Designing a helical minibinder against a Nitrospira carrier domain

The target was a carrier domain-containing protein from Nitrospira sp., possibly represented here by just one domain.

Target sequence: MPSKDDLTRAILQIIGETLVAKDLTAQGLELDSPVDSSLGLDSLDWAAVVVRIELETGIDPFAEGTIGRLKTVSDLIDLYVKAAV

The binder began as a 93-residue minibinder with this sequence: SDERVIRKLERIKERMGRALETDSPEEHRKIKEESLKEVREIMEERPKNVSMRDLNRIENHLYIFASTNDILLKHISIVLILYLLGKMWKRLQ

Folding the sequences together gives this model.
């Protein structure tokens, strides 16, 4: 089962690779980075990130209940950490 | 039969594609209801090579996609449904 450190590393790597694939910089990517269009990723890009996280981890935190507004990358990671327990 | 299940999966996939092309809450509700009917029919058939867990996940995401006003959550649910349909389709080949 992935640790919090493993999930953090994997999710940051997936987001960064998604940015690079779109010819965007990953250099400003941080835990407090917003989950919106400000990095250049639209909602479908973020959905593709979510699918890739499931492919690598087997975790879907979105199926099991009400998900509040996701504000930051840290919020996204926390969803997976909580579902991994 | 597997062939009837495959046709249902393909129709659900087509409806999800249409859901990405429109913002209409009415069309999303209709897409959800038509797709849920077929997911539940597959569940009742209990086909050997189809994960009941993955069908339940699709059912949950259909409900979420049509009920949320958050475009990010809508698109996450639609794309996860497409992923799960593809996974099931591959297993049935």
């Amino acid at each position: 089962m992935p640790s919090k450190d493993d999930l953090t590393r994997a999710i940051l790597q997936i987001i960064g690779e998604t940015l690079v694939a779109k010819d965007l910089t990953a250099q400003g990517l941080e835990l407090d980075s917003p989950v919106d269009s400000s990095l250049g990723l639209d909602s479908l890009d973020w959905a593709a990130v979510v699918v890739r996280i499931e492919l690598e981890t087997g975790i879907d935190p979105f199926a099991e209940g009400t998900i509040g507004r996701l504000k930051t990358v840290s919020d996204l990671i926390d969803l997976y950490v909580k579902a991994a327990v | 039969s597997d062939e009837r299940v495959i046709r249902k999966l393909e129709r659900i996939k087509e409806r999800m594609g249409r859901a990405l092309e429109t913002d209409s809450p009415e069309e999303h509700r209709k897409i959800k209801e038509e797709s849920l009917k077929e997911v539940r029919e597959i569940m009742e058939e209990r086909p050997k090579n189809v994960s009941m867990r993955d069908l339940n996940r699709i059912e949950n995401h259909l409900y979420i996609f049509a009920s949320t006003n958050d475009i990010l959550l809508k698109h996450i649910s639609i794309v996860l449904i497409l992923y799960l349909l593809g996974k099931m389709w591959k297993r049935l080949q």

The target's site comprised a helical stretch from Ser43 to Leu55 and a neighboring segment around Asp60, Phe62 and Ala63. The binder approached it with its third and fourth helices. Every structure and outcome described here was computed, and none was measured. Each design was made from, and compared with, the best one so far, called the parent sequence.

The Y83F/L84K variant's predicted affinity rose above that of the starting design. On binder helix 4, Phe83 kept the tyrosine's contacts with target Val51, Glu54 and Leu55. Leu84 had made no lasting contact, whereas Lys84 formed salt bridges with target Glu54 and Asp60, which binder Arg57 relinquished. The lysine may have been better placed to serve this acidic pair, although the mutations were not tested separately. This design became the parent sequence.

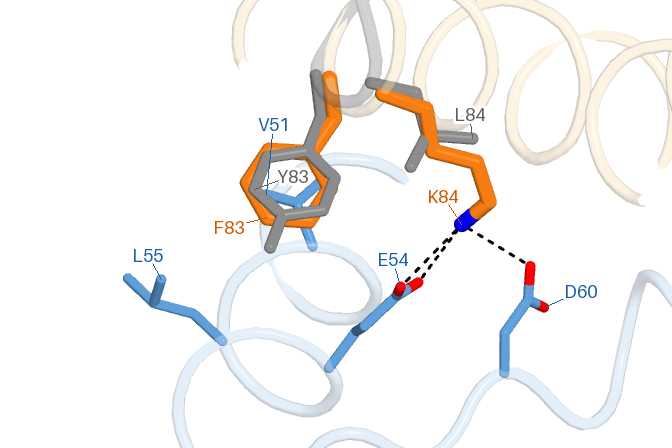
Y83F/L84K beside target Val51, Glu54, Leu55 and Asp60, with old side chains gray, new ones orange and target residues blue. Here and below, any dashes link polar atoms that lie close in one sampled model; only those that persist from model to model count as bonds in the text.

L20V/N60F/I64L/L72F was predicted to weaken affinity greatly. On helix 3, Phe60 lay against target Phe62 and Ala63 but could not keep the asparagine's hydrogen bond to the Ala63 backbone. On helix 4, Leu72 had rested on target Ser43, Trp46 and Leu70; Phe72 left Leu70 and reached Val35 and Asp36. Binder Val20 settled against target Leu44, and Leu64 stayed peripheral. The lost hydrogen bond or the poorly seated ring could have contributed.

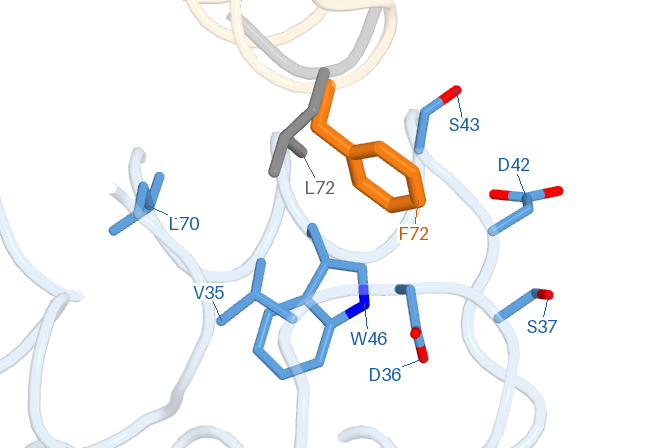
L72F among target Val35, Asp36, Ser43, Trp46 and Leu70.

With K30R/E33D, the modelled binder appeared to hold the target about as tightly. Both mutations preserved charge at helix 2 positions that made no stable target contact before or after. The parent sequence was retained.

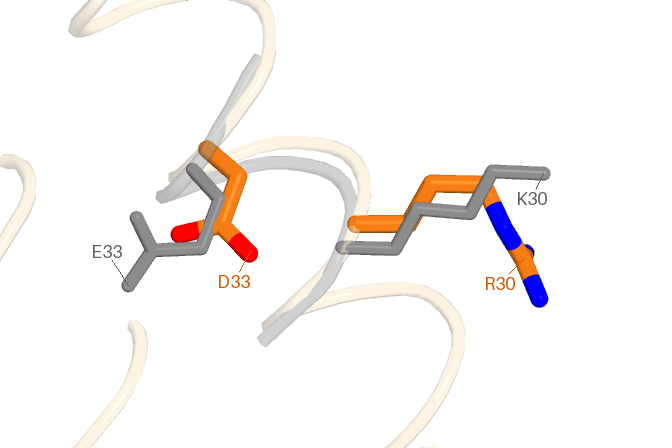
K30R/E33D, with no target residue near enough to be drawn.

The computed affinity of L72I/L73M/I76K/L80I sank far below that of the parent sequence. The complex could not be placed reliably, so the new contacts were unknown. All these mutations lay on helix 4, where Ile76 had covered target Ala47, Val50 and Phe62, with Leu73 and Leu80 also touching Phe62. Burying a lysine in this nonpolar patch would be costly, making I76K a plausible but unproven cause.

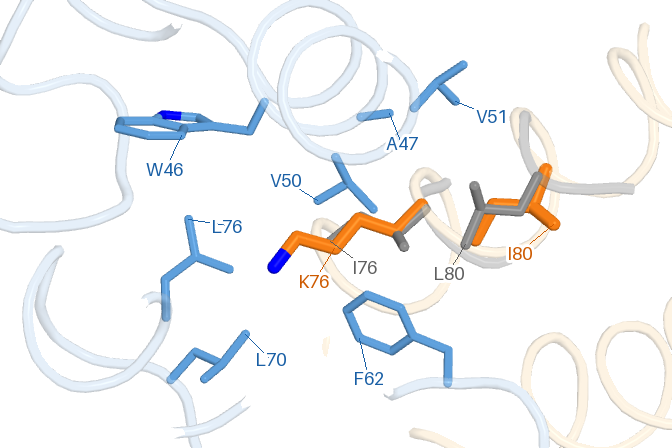
I76K/L80I near target Trp46, Ala47, Val50, Val51 and Phe62.

R57E/I76A also brought a large predicted loss of affinity. On helix 3, Arg57 had paired with target Glu64, whereas Glu57 put negative charge near target Glu54 and Asp60. Ala76 still touched target Ala47 but no longer reached Val50 or Phe62. Repulsion and an underfilled hydrophobic contact were both reasonable explanations.

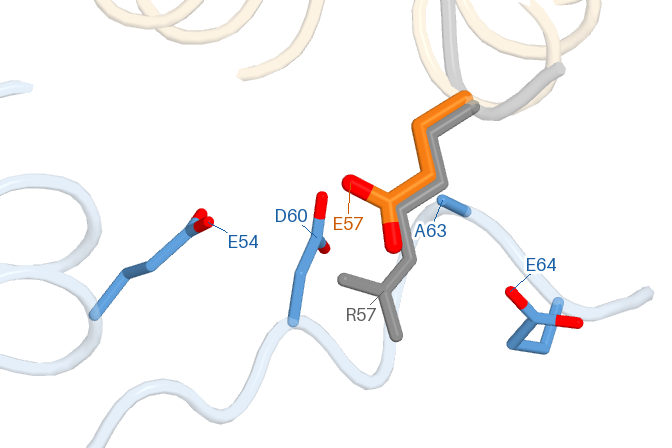
R57E near target Glu54, Asp60, Ala63 and Glu64.

With L20E/I71V, the binder was expected to bind less tightly. Position 20 on helix 1 only grazed target Leu44, and position 71 on helix 4 only grazed target Ser43, both before and after mutation. The contacts did not explain the decline.

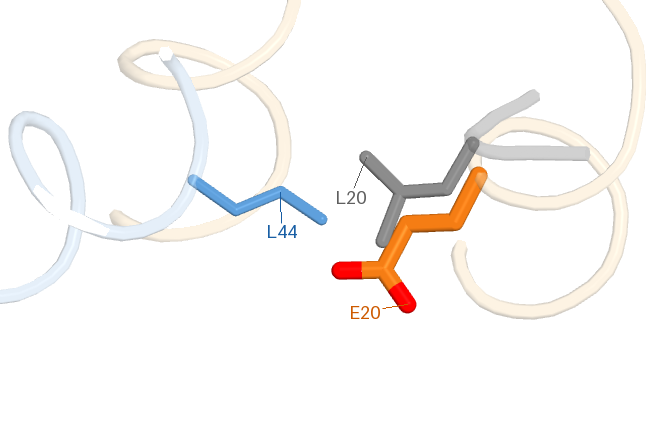
L20E beside target Leu44.

The I76F/F83R variant's predicted affinity fell below that of the parent sequence. Phe76 kept the isoleucine's partners and added target Trp46. Arg83 still lay on target Val51 and Leu55 and formed a salt bridge with Glu54. The added interactions thus brought no net benefit, perhaps because the ring crowded position 76 or because arginine covered the nonpolar residues less well than phenylalanine.

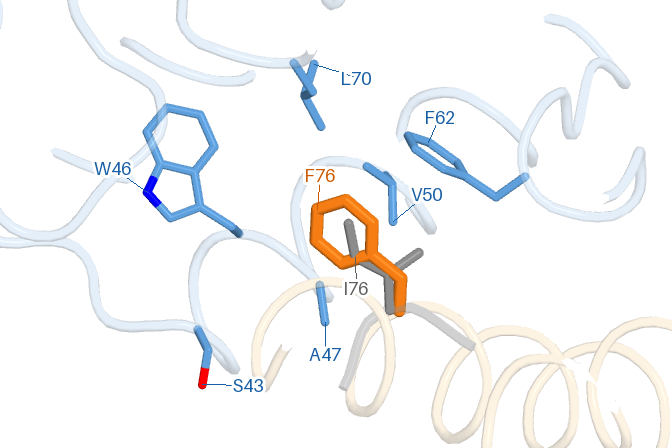
I76F among target Ser43, Trp46, Ala47, Val50, Phe62 and Leu70.

N60L/I71T/H75L/F83I sharply weakened affinity in the prediction. No dependable binding arrangement emerged. In the parent sequence, Asn60 had hydrogen-bonded to the target's Ala63 backbone, and His75 on helix 4 to target Ser43 while resting on Leu44. Leucine could supply neither bond, which may have mattered, but the design also shrank the side chain at 83 and made the marginal position 71 polar.

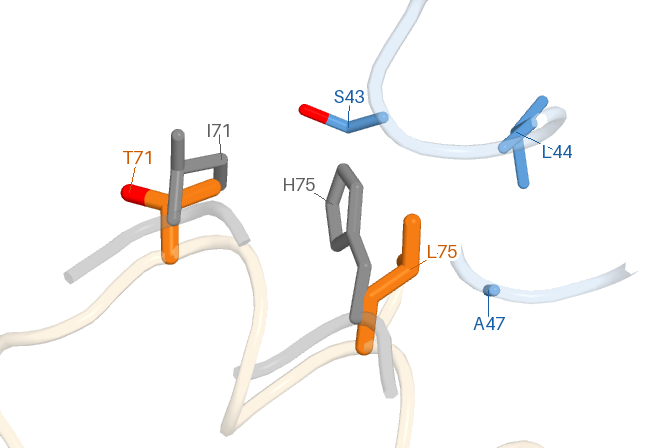
H75L/I71T near target Ser43, Leu44 and Ala47.

With R57L/L72Q, the modelled binder appeared to bind much less tightly. Leu57 lay against target Asp60 and Ala63 without the arginine's salt bridge to Glu64. Gln72, like the earlier phenylalanine, left target Leu70 for Val35 and Asp36, and binder Asn60 shifted its hydrogen bond to the backbone of target Phe62. Each mutation seemed mismatched, putting a nonpolar group beside an acid or a polar one against target Trp46.

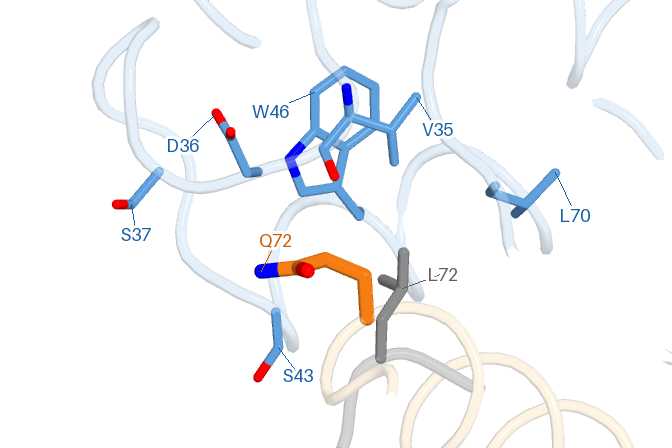
L72Q among target Val35, Asp36, Ser43, Trp46 and Leu70.

The computed affinity of L80A/F83Y stayed roughly level with that of the parent sequence. Leu80 had rested on target Val50, Val51 and Phe62, while Ala80 merely brushed Val51 and Asp60. Tyr83 kept the phenylalanine's contacts, and binder Val79 gained one with target Val51, possibly compensating. A large side chain at 80 seemed dispensable in this setting, but the design was not carried forward.

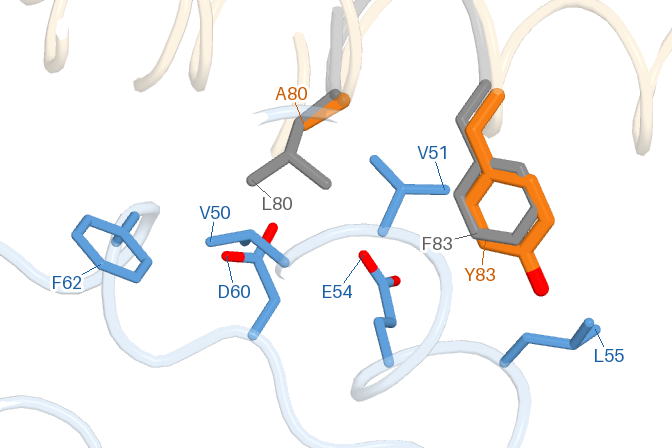
F83Y/L80A near target Val50, Val51, Glu54, Leu55, Asp60 and Phe62.

L72Y/L80F was predicted to cost a great deal of affinity. Tyr72 lost target Leu70, reached Asp36 and Asp42, and hydrogen-bonded to the Ser37 backbone. Phe80 exchanged the leucine's nonpolar partners for target Glu54 and Asp60, while binder His61 lost its hydrogen bond to Asp60. Both rings seemed too bulky for the leucines' places and ended up against acids.

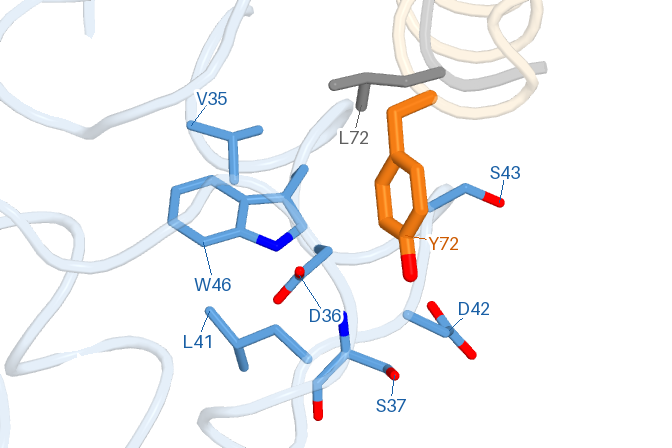
L72Y near target Val35, Asp36, Ser37, Asp42, Ser43 and Trp46.

With H61T/D70W/I71N/V79L, the binder was expected to bind far less tightly. His61 on helix 3 had hydrogen-bonded to target Asp60 and rested on Phe62 and Ala63; the shorter Thr61 scarcely reached Phe62. Trp70, in a binder loop, gained contact with target Leu70, Asn71 stayed marginal, and Leu79 touched target Ala47 as the valine had. Loss of the histidine was the most evident liability, though it was not isolated.

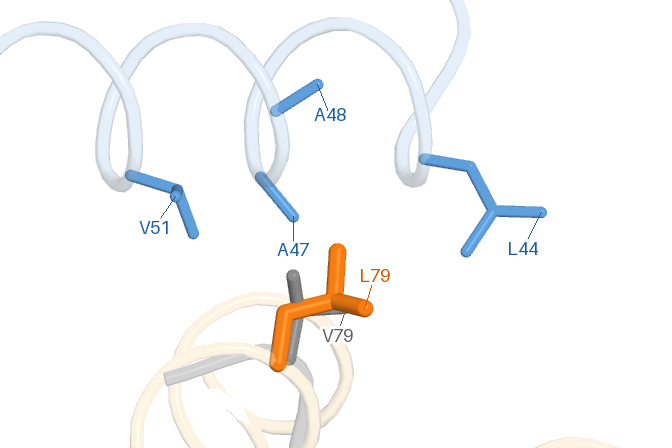
V79L beside target Leu44, Ala47, Ala48 and Val51.

The R4E/V79A/L80K/F83Y variant's predicted affinity dropped far below that of the parent sequence. Binder position 4 stayed clear of the target, Ala79 kept target Ala47, and Tyr83 kept Val51 and Leu55 but not Glu54. Lys80 gave up target Val51 and Phe62 and formed salt bridges with Glu54 and Asp60. Since alanine at 80 had been tolerated alongside Tyr83, the trouble may have been a partly buried charge competing with binder Lys84 for the same acids.

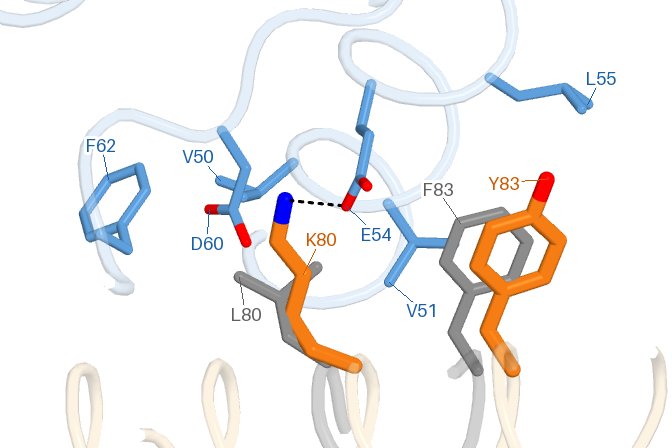
L80K/F83Y near target Val50, Val51, Glu54, Leu55, Asp60 and Phe62.

I71V/L72E greatly reduced the computed affinity. Val71 grazed target Ser43 as the isoleucine had, while Glu72 kept Ser43 but lost Trp46 and Leu70. I71V had already appeared in a design with a smaller decline, which suggested that a carboxylate suited the hydrophobic seat of position 72 poorly.

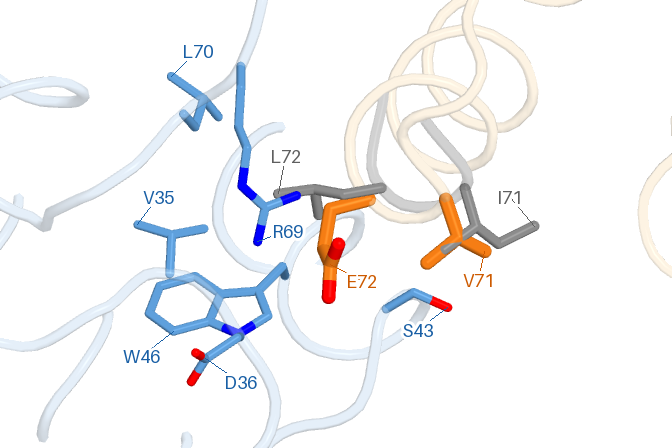
L72E/I71V near target Val35, Asp36, Ser43, Trp46, Arg69 and Leu70.

With H61K/I64E, the modelled binder appeared to hold the target much more loosely. Lys61 formed a salt bridge with target Asp60 but lost the histidine's contacts with Phe62 and Ala63. Binder Glu64 only skimmed target Gly65, Thr66 and Ile67, and binder Leu73 lost target Phe62. As with threonine at 61, the loss of packing offered an explanation, although the new acid at 64 could have shared responsibility.

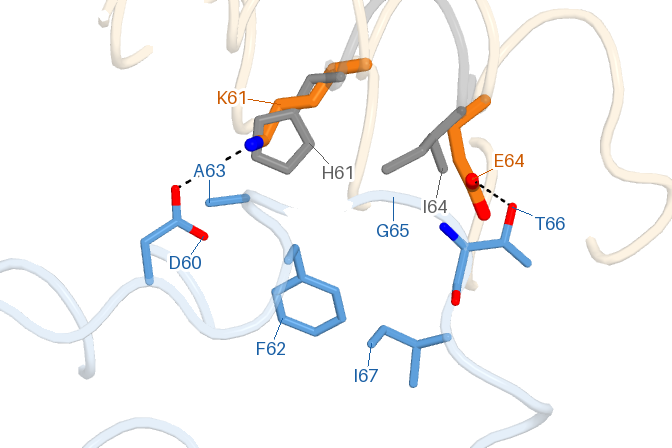
H61K/I64E near target Asp60, Phe62, Ala63, Gly65, Thr66 and Ile67.

The E3R/E44R/S77N/V79A variant's predicted affinity rose above that of the parent sequence. Binder positions 3 and 44, on helices 1 and 2, made no lasting target contact with either side chain. On helix 4, Asn77 came just within reach of target Phe62, which the serine had not, and Ala79 preserved the valine's contact with Ala47. These small changes did not explain the gain, though exchanging acids for arginines may have favored attraction to the acidic target. All these mutations were kept.

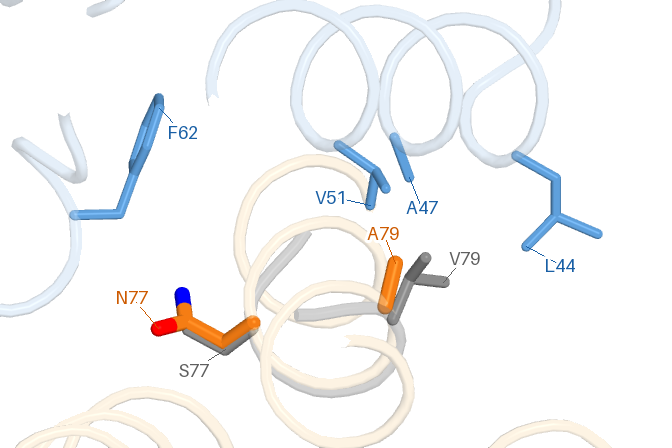
V79A/S77N near target Leu44, Ala47, Val51 and Phe62.

This design, carrying E3R/E44R/S77N/V79A/Y83F/L84K, was the best overall. Its interface was modelled with confidence, and its predicted affinity far exceeded that of the starting design.

Final sequence: SDRRVIRKLERIKERMGRALETDSPEEHRKIKEESLKEVREIMRERPKNVSMRDLNRIENHLYIFASTNDILLKHINIALILFKLGKMWKRLQ

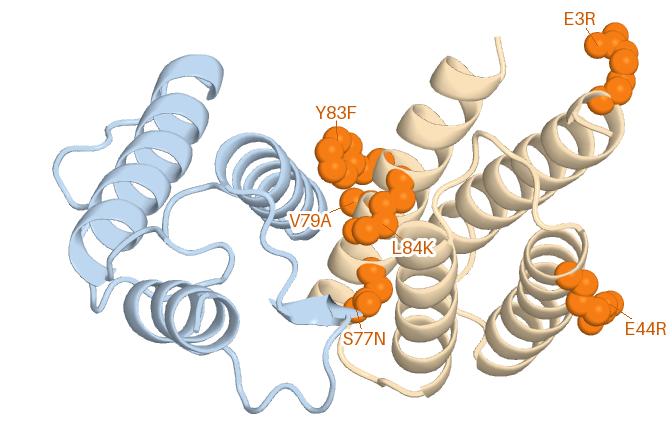
The final complex, with the target pale blue, the binder pale orange and side chains that differ from the start as orange spheres.

Taken together, the predictions favored a nonpolar face on binder helix 4: Leu72 against target Trp46, Ile76 over Ala47, Val50 and Phe62, Leu73 beside Phe62, and an aromatic ring at 83 on Val51 and Leu55. Alanine sufficed at 79, and position 80 accepted leucine or alanine. Around this face, the favored binder kept hydrogen bonds from His75 to target Ser43, His61 to Asp60 and Asn60 to the Ala63 backbone. It also placed Lys84 against target Glu54 and Asp60, with Arg57 nearby.

Because mutations always came in groups, the predicted liabilities were inferences. They included charges or aromatic rings at binder positions 72, 76 and 80, glutamine at 72, alanine at 76, an acid at 57, and replacement of the hydrogen-bonding residues. The modelled target preferred closely fitting nonpolar side chains at the center of its site, with positive charge reserved for the acidic rim.